# Designing an antibody Fv against a staphylococcal surface anchored protein

The target, a staphylococcal surface anchored protein: MQQAQNVAGVDTVKSSANTLNGAMGTLRNSIQDNTATKNGQNYLDATERNKTNYNNAVDSANGVINATSNPNMDANAINQIATQVTSTKKCIRWYT

The starting Fv, with its heavy (HC) and light (LC) chains each numbered sequentially: VH: EVQLQESGPGLVQPSQSLSITCTVSGFSLTTNSLHWVRQSPGKGLEWLGVIRAGGSTDYNAAFISRLSISKDNSKSQVFFKMNSLQTNDTAIYFCVRLVDIDTSDYYWGQGTLVTVSA VL: DVLMTQTPLSLPVSLGDQASISCRSSQTLYDGFFVDLVEWYLQKPGQSPKLLIYKVSKRKSGVPDRFSGSGSGTDFTLKISRVEAADLGVYYCFQWLDDTSTFGGGTKLEIK

The predicted pose of the binder on its target:
């Protein structure tokens, strides 16, 4: 099998796909510890508001990962959801 | 079956302290918060405070100077103590498991009447 | 200090009427990253409060669909589309703040 010849359109599609794959990887990584987080003492001691904000961010992430809310969401939107998970998780861990 | 049972003194004289014990069953205090709420004819329902699974507490600002909440996880008991009672502290006092957003479960105790009278 | 103002204090109705109860906070309770956490309870004489609505608009299982909650920011509303005798009693809104919580002052729904 020989390598395909590069054309500008192929390189643009490849760059966009890599950016989207990177955003999805960040999103999956942001929630990979959810079970451990919810069983941890920091979560159990957190305020109800901080727990709710974290759980809502995780639900948004799962909606994207499972293609149940917006399967065509762009990389910026996906990264914003990952940031919501990370920032709400930080609020849980910071205040305990 | 989840149960919350308040046990209090009934009658308290002004300036004295109030102690109420909430005994819980059907769930663990190591994984659940417990809240205190009172109800009086003049003010309706008032949220008083919370003790969380890990032991952290927060209080209604109007009560923070005279209220403390503690617990013994091994006995499944939460302790409510309020100092310097006055006649307007006469109310029904409840221990409450407020709604869990994941399961929608919530539970109120029956309440215990505390009358503050000379 | 965040105050929850619940209006009206008394709401006389005829059976079958629509009823609307308002709960207003003195400050915005939502900063763009957090969802509003507002609950509505009904208390009948001699009973503990019963949860109708949580998370602003989610009905507790078993609560009829004639009950609806709405709102955001500082303004929250409970509506009853067709009042029945079983709906009479005192309604309370309840709000989660950052680390504390507060009830509204209550609304008595009664027959005029």

All structures and outcomes here are computed, and none rests on a binding measurement.

## Step 1: LC L29I and L97F

With LC L29I in CDR-L1 and LC L97F in CDR-L3, predicted affinity is essentially unchanged. The starting design has no reliable pose for comparison. LC Phe97 lies against target Arg49, which LC Ile29 only grazes. Neither substitution is kept.

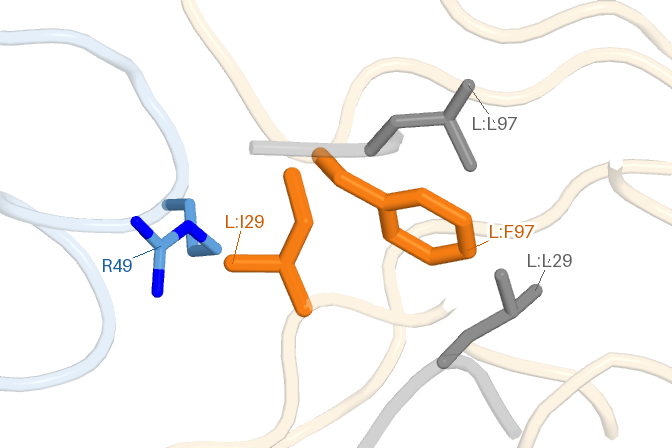
LC L97F and L29I near target Arg49, with old side chains gray, new ones orange and target residues blue. In every panel, a dashed line is a polar contact in that particular model; the text goes by what most predictions agree on, which may be fewer bonds.

## Step 2: HC I101V and LC K60A

HC I101V in CDR-H3 and LC K60A in CDR-L2 bring a predicted gain. HC Val101 packs against target Lys51, Thr52 and Asn55, and its backbone hydrogen-bonds to Glu48. LC Ala60 makes no persistent contact. The shorter valine may sit more easily against this helix, though the two effects cannot be separated. The pair becomes the working design.

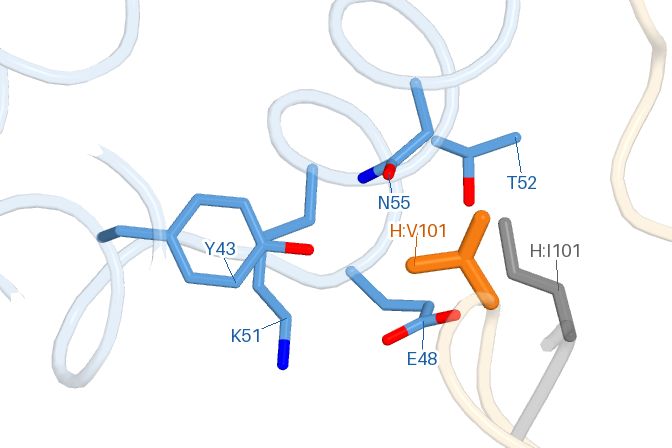
HC I101V with target Tyr43, Glu48, Lys51, Thr52 and Asn55.

## Step 3: HC S56Y and V101K

On introducing HC S56Y in CDR-H2 and HC V101K, predicted affinity falls. The variant cannot be placed with confidence. Tyrosine may be too bulky where HC Ser56 hydrogen-bonded to target Asp45, and lysine would bring a positive charge close to target Lys51. Both are dropped.

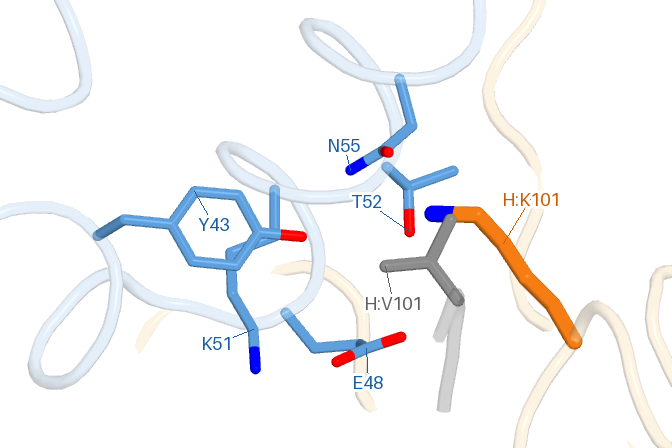
HC V101K laid onto the earlier pose, with target Glu48, Lys51, Thr52 and their neighbors.

## Step 4: LC L29I, D31N, F34L and L37F

The CDR-L1 variant LC L29I, D31N, F34L and L37F is inferior by the score. LC Asn31, being neutral, loses the aspartate's salt bridge to target Arg49, and the hydrogen bond to Asn53 goes too. LC Ile29 loses a backbone bond to Arg49, and LC Leu34 gives up packing on target Asn56, Ala57 and Gln84. LC Phe37 trades target Glu48 and Arg49 for Thr52. With CDR-H2 also losing contacts, the blame cannot be assigned, and the working design stands.

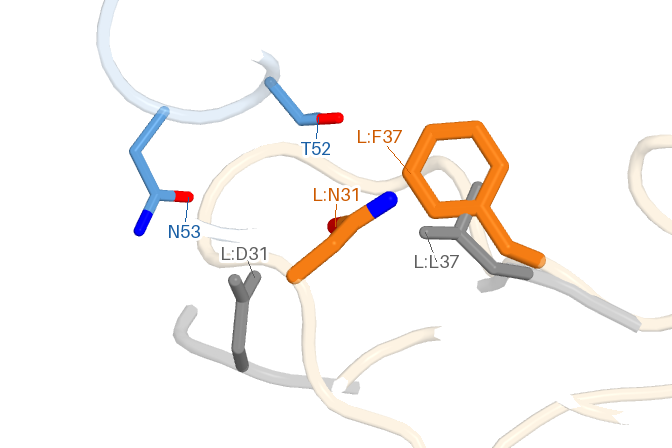
LC D31N and L37F near target Thr52 and Asn53, with the old binder laid onto the new pose.

## Step 5: HC V101I and LC L97Y

Combining HC V101I with LC L97Y gives a predicted loss. HC Ile101 still touches target Thr52 and Asn55 but loses Lys51 and the backbone bond to Glu48, consistent with valine fitting better. LC Tyr97 keeps its packing on target Arg49 and adds a backbone bond there, yet the pair is set aside.

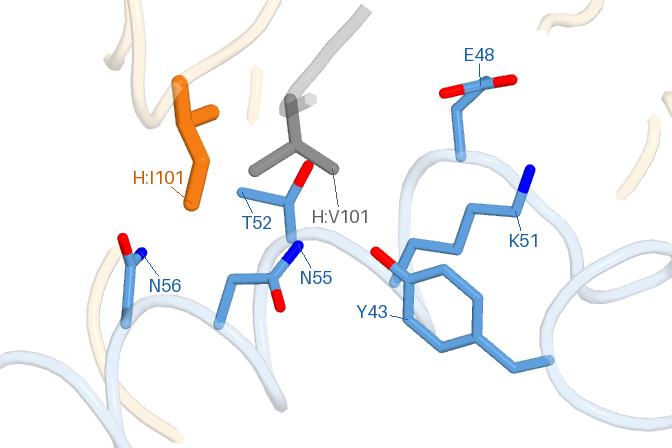
HC V101I with target Glu48, Lys51, Thr52, Asn55 and nearby residues.

## Step 6: HC A53G and V99T, LC V35P and L97G

The modelled interface deteriorates with HC A53G and V99T plus LC V35P and L97G. No dependable pose emerges. The glycines remove side chains that packed on the target, HC Ala53 on Leu44 and LC Leu97 on Arg49, and may loosen their loops. The other two positions had little or no contact. None is retained.

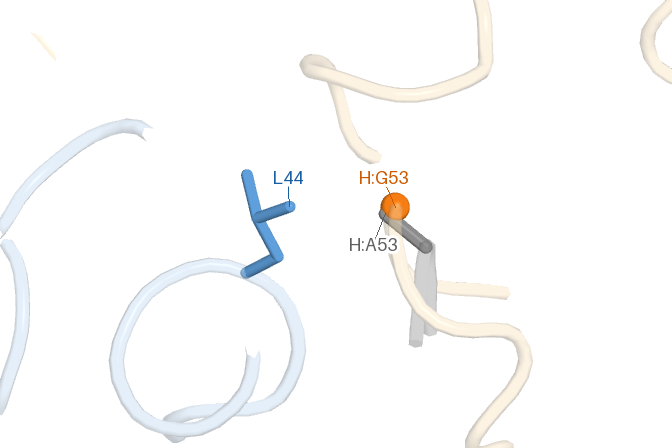
HC A53G beside target Leu44.

## Step 7: HC G54P and LC F34M

HC G54P with LC F34M makes predicted affinity fall sharply. The model no longer settles on a pose. The backbone of HC Gly54 had hydrogen-bonded to target Gln41, Leu44 and Asp45. Proline lacks an amide hydrogen and restricts the turn, so it plausibly breaks this network, although replacing the LC Phe34 ring may contribute. Both are discarded.

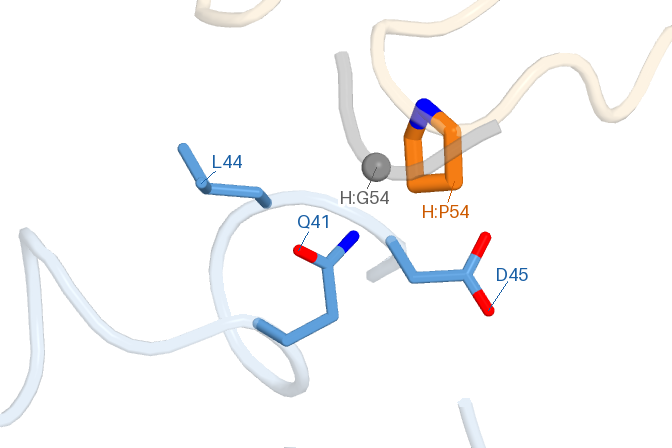
HC G54P with target Gln41, Leu44 and Asp45.

## Step 8: LC L37S and L97Q

LC L37S and L97Q together produce a predicted loss. Both leucines had packed on target Arg49, and LC Leu37 on Glu48 as well. Their polar replacements make little or no contact, the pose shifts, and HC Gly54 loses its bonds to target Gln41 and Leu44. The long target side chains seem to need nonpolar surface to lie against. The leucines stay.

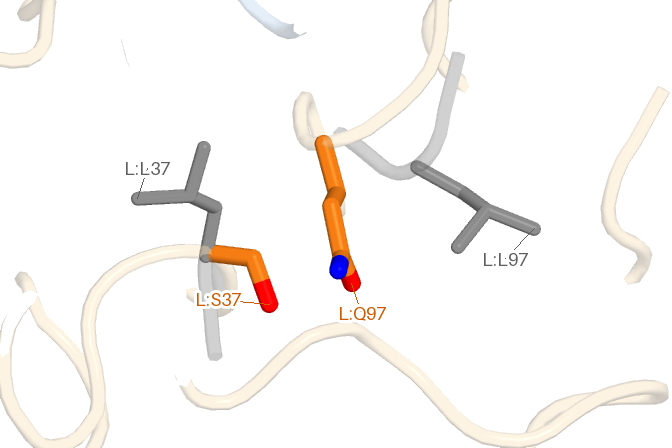
LC L37S and L97Q, with the old binder laid onto the new pose and no target residue close enough to draw.

## Step 9: HC S56A and LC D99K

Predicted affinity rises with HC S56A and LC D99K. HC Ala56 gives up the hydroxyl's hydrogen bond to target Asp45 but keeps the backbone bond and packing, so the hydroxyl looks dispensable. LC Asp99 only brushed target Thr47, whereas the longer lysine packs on target Tyr95. Both enter the working design, although LC Leu37 loses touch with target Arg49.

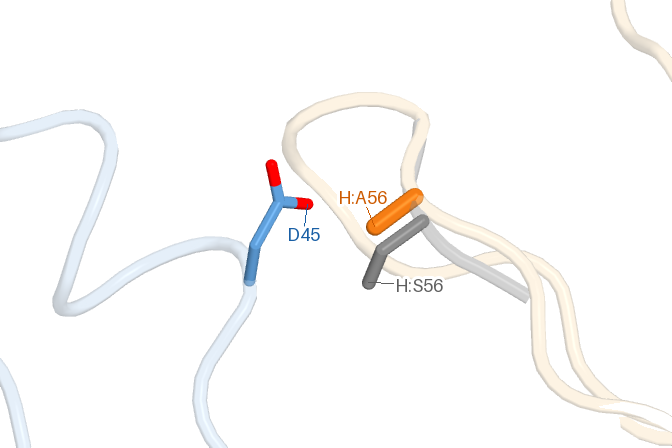
HC S56A beside target Asp45.

## Step 10: HC G54P and A56L, LC V35L and K99L

HC G54P and A56L, joined by LC V35L and K99L, cause a large predicted loss. Again a variant with proline at HC 54 has no trustworthy pose. Leucine at HC 56 could also crowd target Asp45, while the LC substitutions alter residues that packed on target Thr52 and Tyr95. All are rejected.

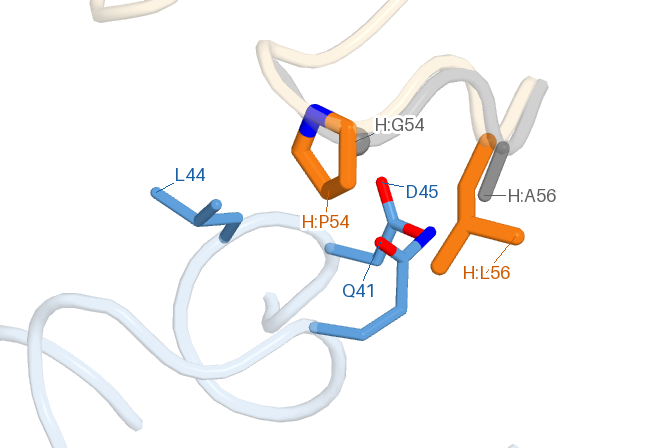
HC G54P and A56L laid onto the earlier pose, with target Gln41, Leu44 and Asp45.

## Step 11: HC A53V, LC L97R, D98E and K99T

The variant carrying HC A53V and LC L97R, D98E and K99T is far inferior by the score. With its pose uncertain, only the old contacts offer clues. Branched valine may disturb the backbone bond between HC Ala53 and target Leu44. LC Arg97 would face the like-charged target Arg49, and LC Glu98 lengthens the side chain that bridged to that arginine. The working design is unchanged.

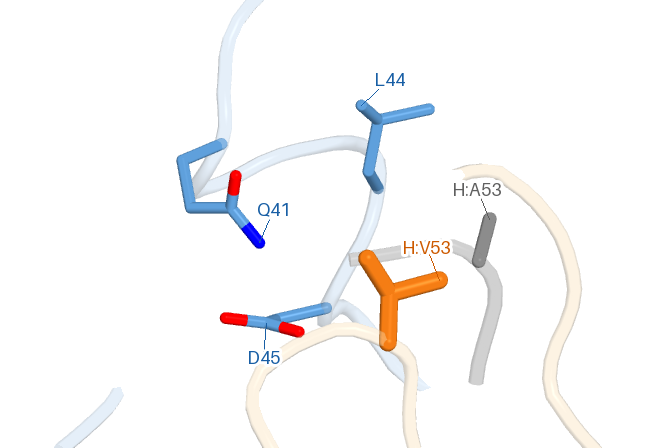
HC A53V with target Gln41, Leu44 and Asp45.

## Step 12: HC V99T and LC D31S

HC V99T and LC D31S leave predicted affinity about level. LC Ser31 loses the aspartate's contacts with target Arg49 and Asn53, and HC Thr99 just reaches target Glu48. Meanwhile HC Val101 regains contacts with target Glu48, Lys51 and Thr52, which may offset the loss. The pair is not adopted.

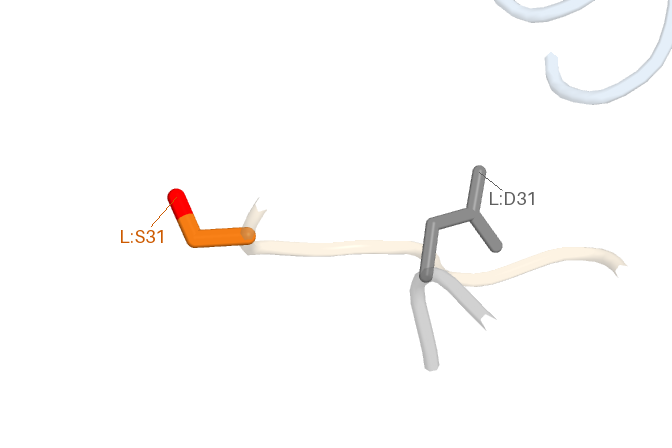
LC D31S, with the old binder laid onto the new pose and no target residue within drawing range.

## Step 13: HC A56S and LC F34L

With HC A56S and LC F34L, the modelled interface deteriorates. HC Ser56 restores the side-chain bond to target Asp45, but LC Leu34 loses target Asn56 and Ala57, as in step 4, perhaps for want of the ring's reach. HC Asp102 also moves near the like-charged target Asp59. Neither substitution is carried forward.

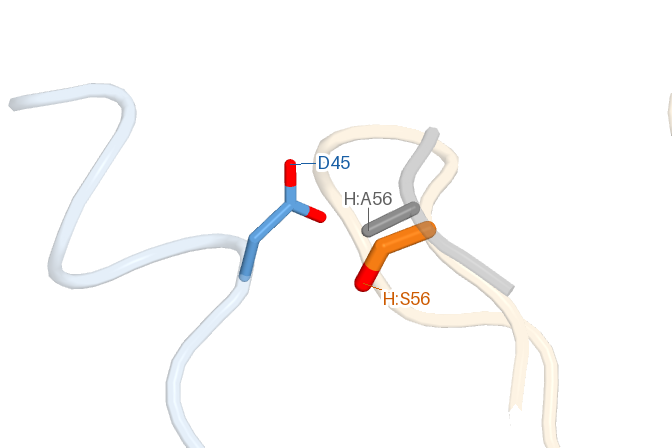
HC A56S next to target Asp45.

## Step 14: HC A56S and LC D98S

Pairing HC A56S with LC D98S lowers predicted affinity. The serine bond to target Asp45 returns, but LC Ser98 loses both the salt bridge to target Arg49 and the hydrogen bond to target Tyr95. The missing carboxylate is the likelier cause, though it is not tested alone. Both are dropped.

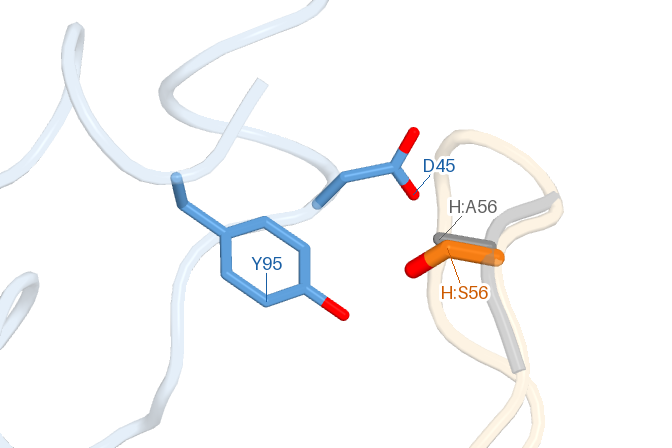
HC A56S with target Asp45 and Tyr95.

## Step 15: HC S33N, LC D31S, L37Y and W96A

HC S33N in CDR-H1, with LC D31S, L37Y and W96A, improves the modelled interface. LC Tyr37 keeps leucine's packing on target Glu48 and adds both packing and a hydrogen bond at Thr52. LC Ala96 gives up most of tryptophan's contact with Glu48, possibly making room for the tyrosine. LC Ser31 leaves target Arg49 but bonds to Asn53 through its backbone, and HC Asn33 is peripheral. HC Val101 regains target Glu48 and Lys51, although HC Asp100 now lies near the like-charged Glu48. All four are kept and share the credit.

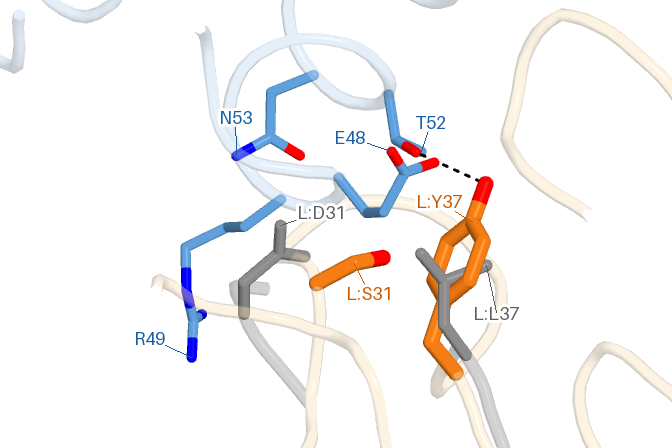
LC D31S and L37Y with target Glu48, Arg49, Thr52 and Asn53, the old binder laid onto the new pose.

## The final design and what the target favors

The best design overall carries HC S33N, S56A and I101V with LC D31S, L37Y, K60A, W96A and D99K. Its predicted affinity is far above that of the start, and its interface is modelled with moderate confidence.

Final sequence: VH: EVQLQESGPGLVQPSQSLSITCTVSGFSLTTNNLHWVRQSPGKGLEWLGVIRAGGATDYNAAFISRLSISKDNSKSQVFFKMNSLQTNDTAIYFCVRLVDVDTSDYYWGQGTLVTVSA VL: DVLMTQTPLSLPVSLGDQASISCRSSQTLYSGFFVDYVEWYLQKPGQSPKLLIYKVSKRASGVPDRFSGSGSGTDFTLKISRVEAADLGVYYCFQALDKTSTFGGGTKLEIK

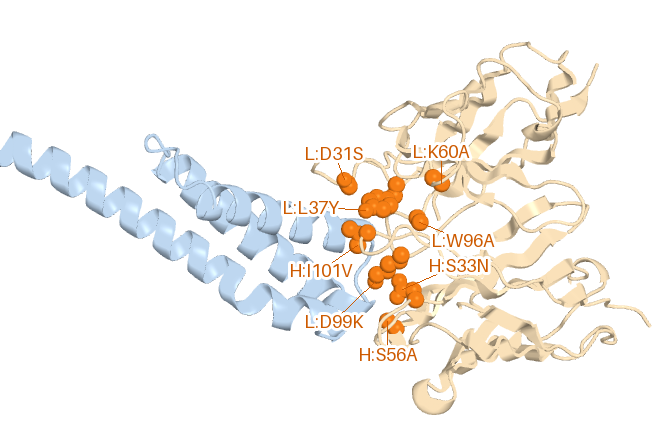
The final complex, target pale blue and binder pale orange, with side chains that differ from the start as orange spheres.

The predictions favor small residues at HC 53 to 56, where Ala-Gly-Gly-Ala packs on target Leu44 and offers backbone bonds to Asp45. Along the target helix from Glu48 to Thr52, they favor compact valine at HC 101 and tyrosine at LC 37, which both packs and hydrogen-bonds. Target Arg49 is best met by nonpolar leucine at LC 97 and acidic aspartate at LC 98. HC Asp102 bonds to target Tyr43, and LC Phe33 covers target Asn53 and Asn56.

Since substitutions always came in groups, the cautions are inferences. The predictions disfavor proline or bulk in the CDR-H2 turn, positive charge facing target Lys51 or Arg49, small or polar replacements for LC Leu97, and loss of LC Asp98 or the LC Phe34 ring.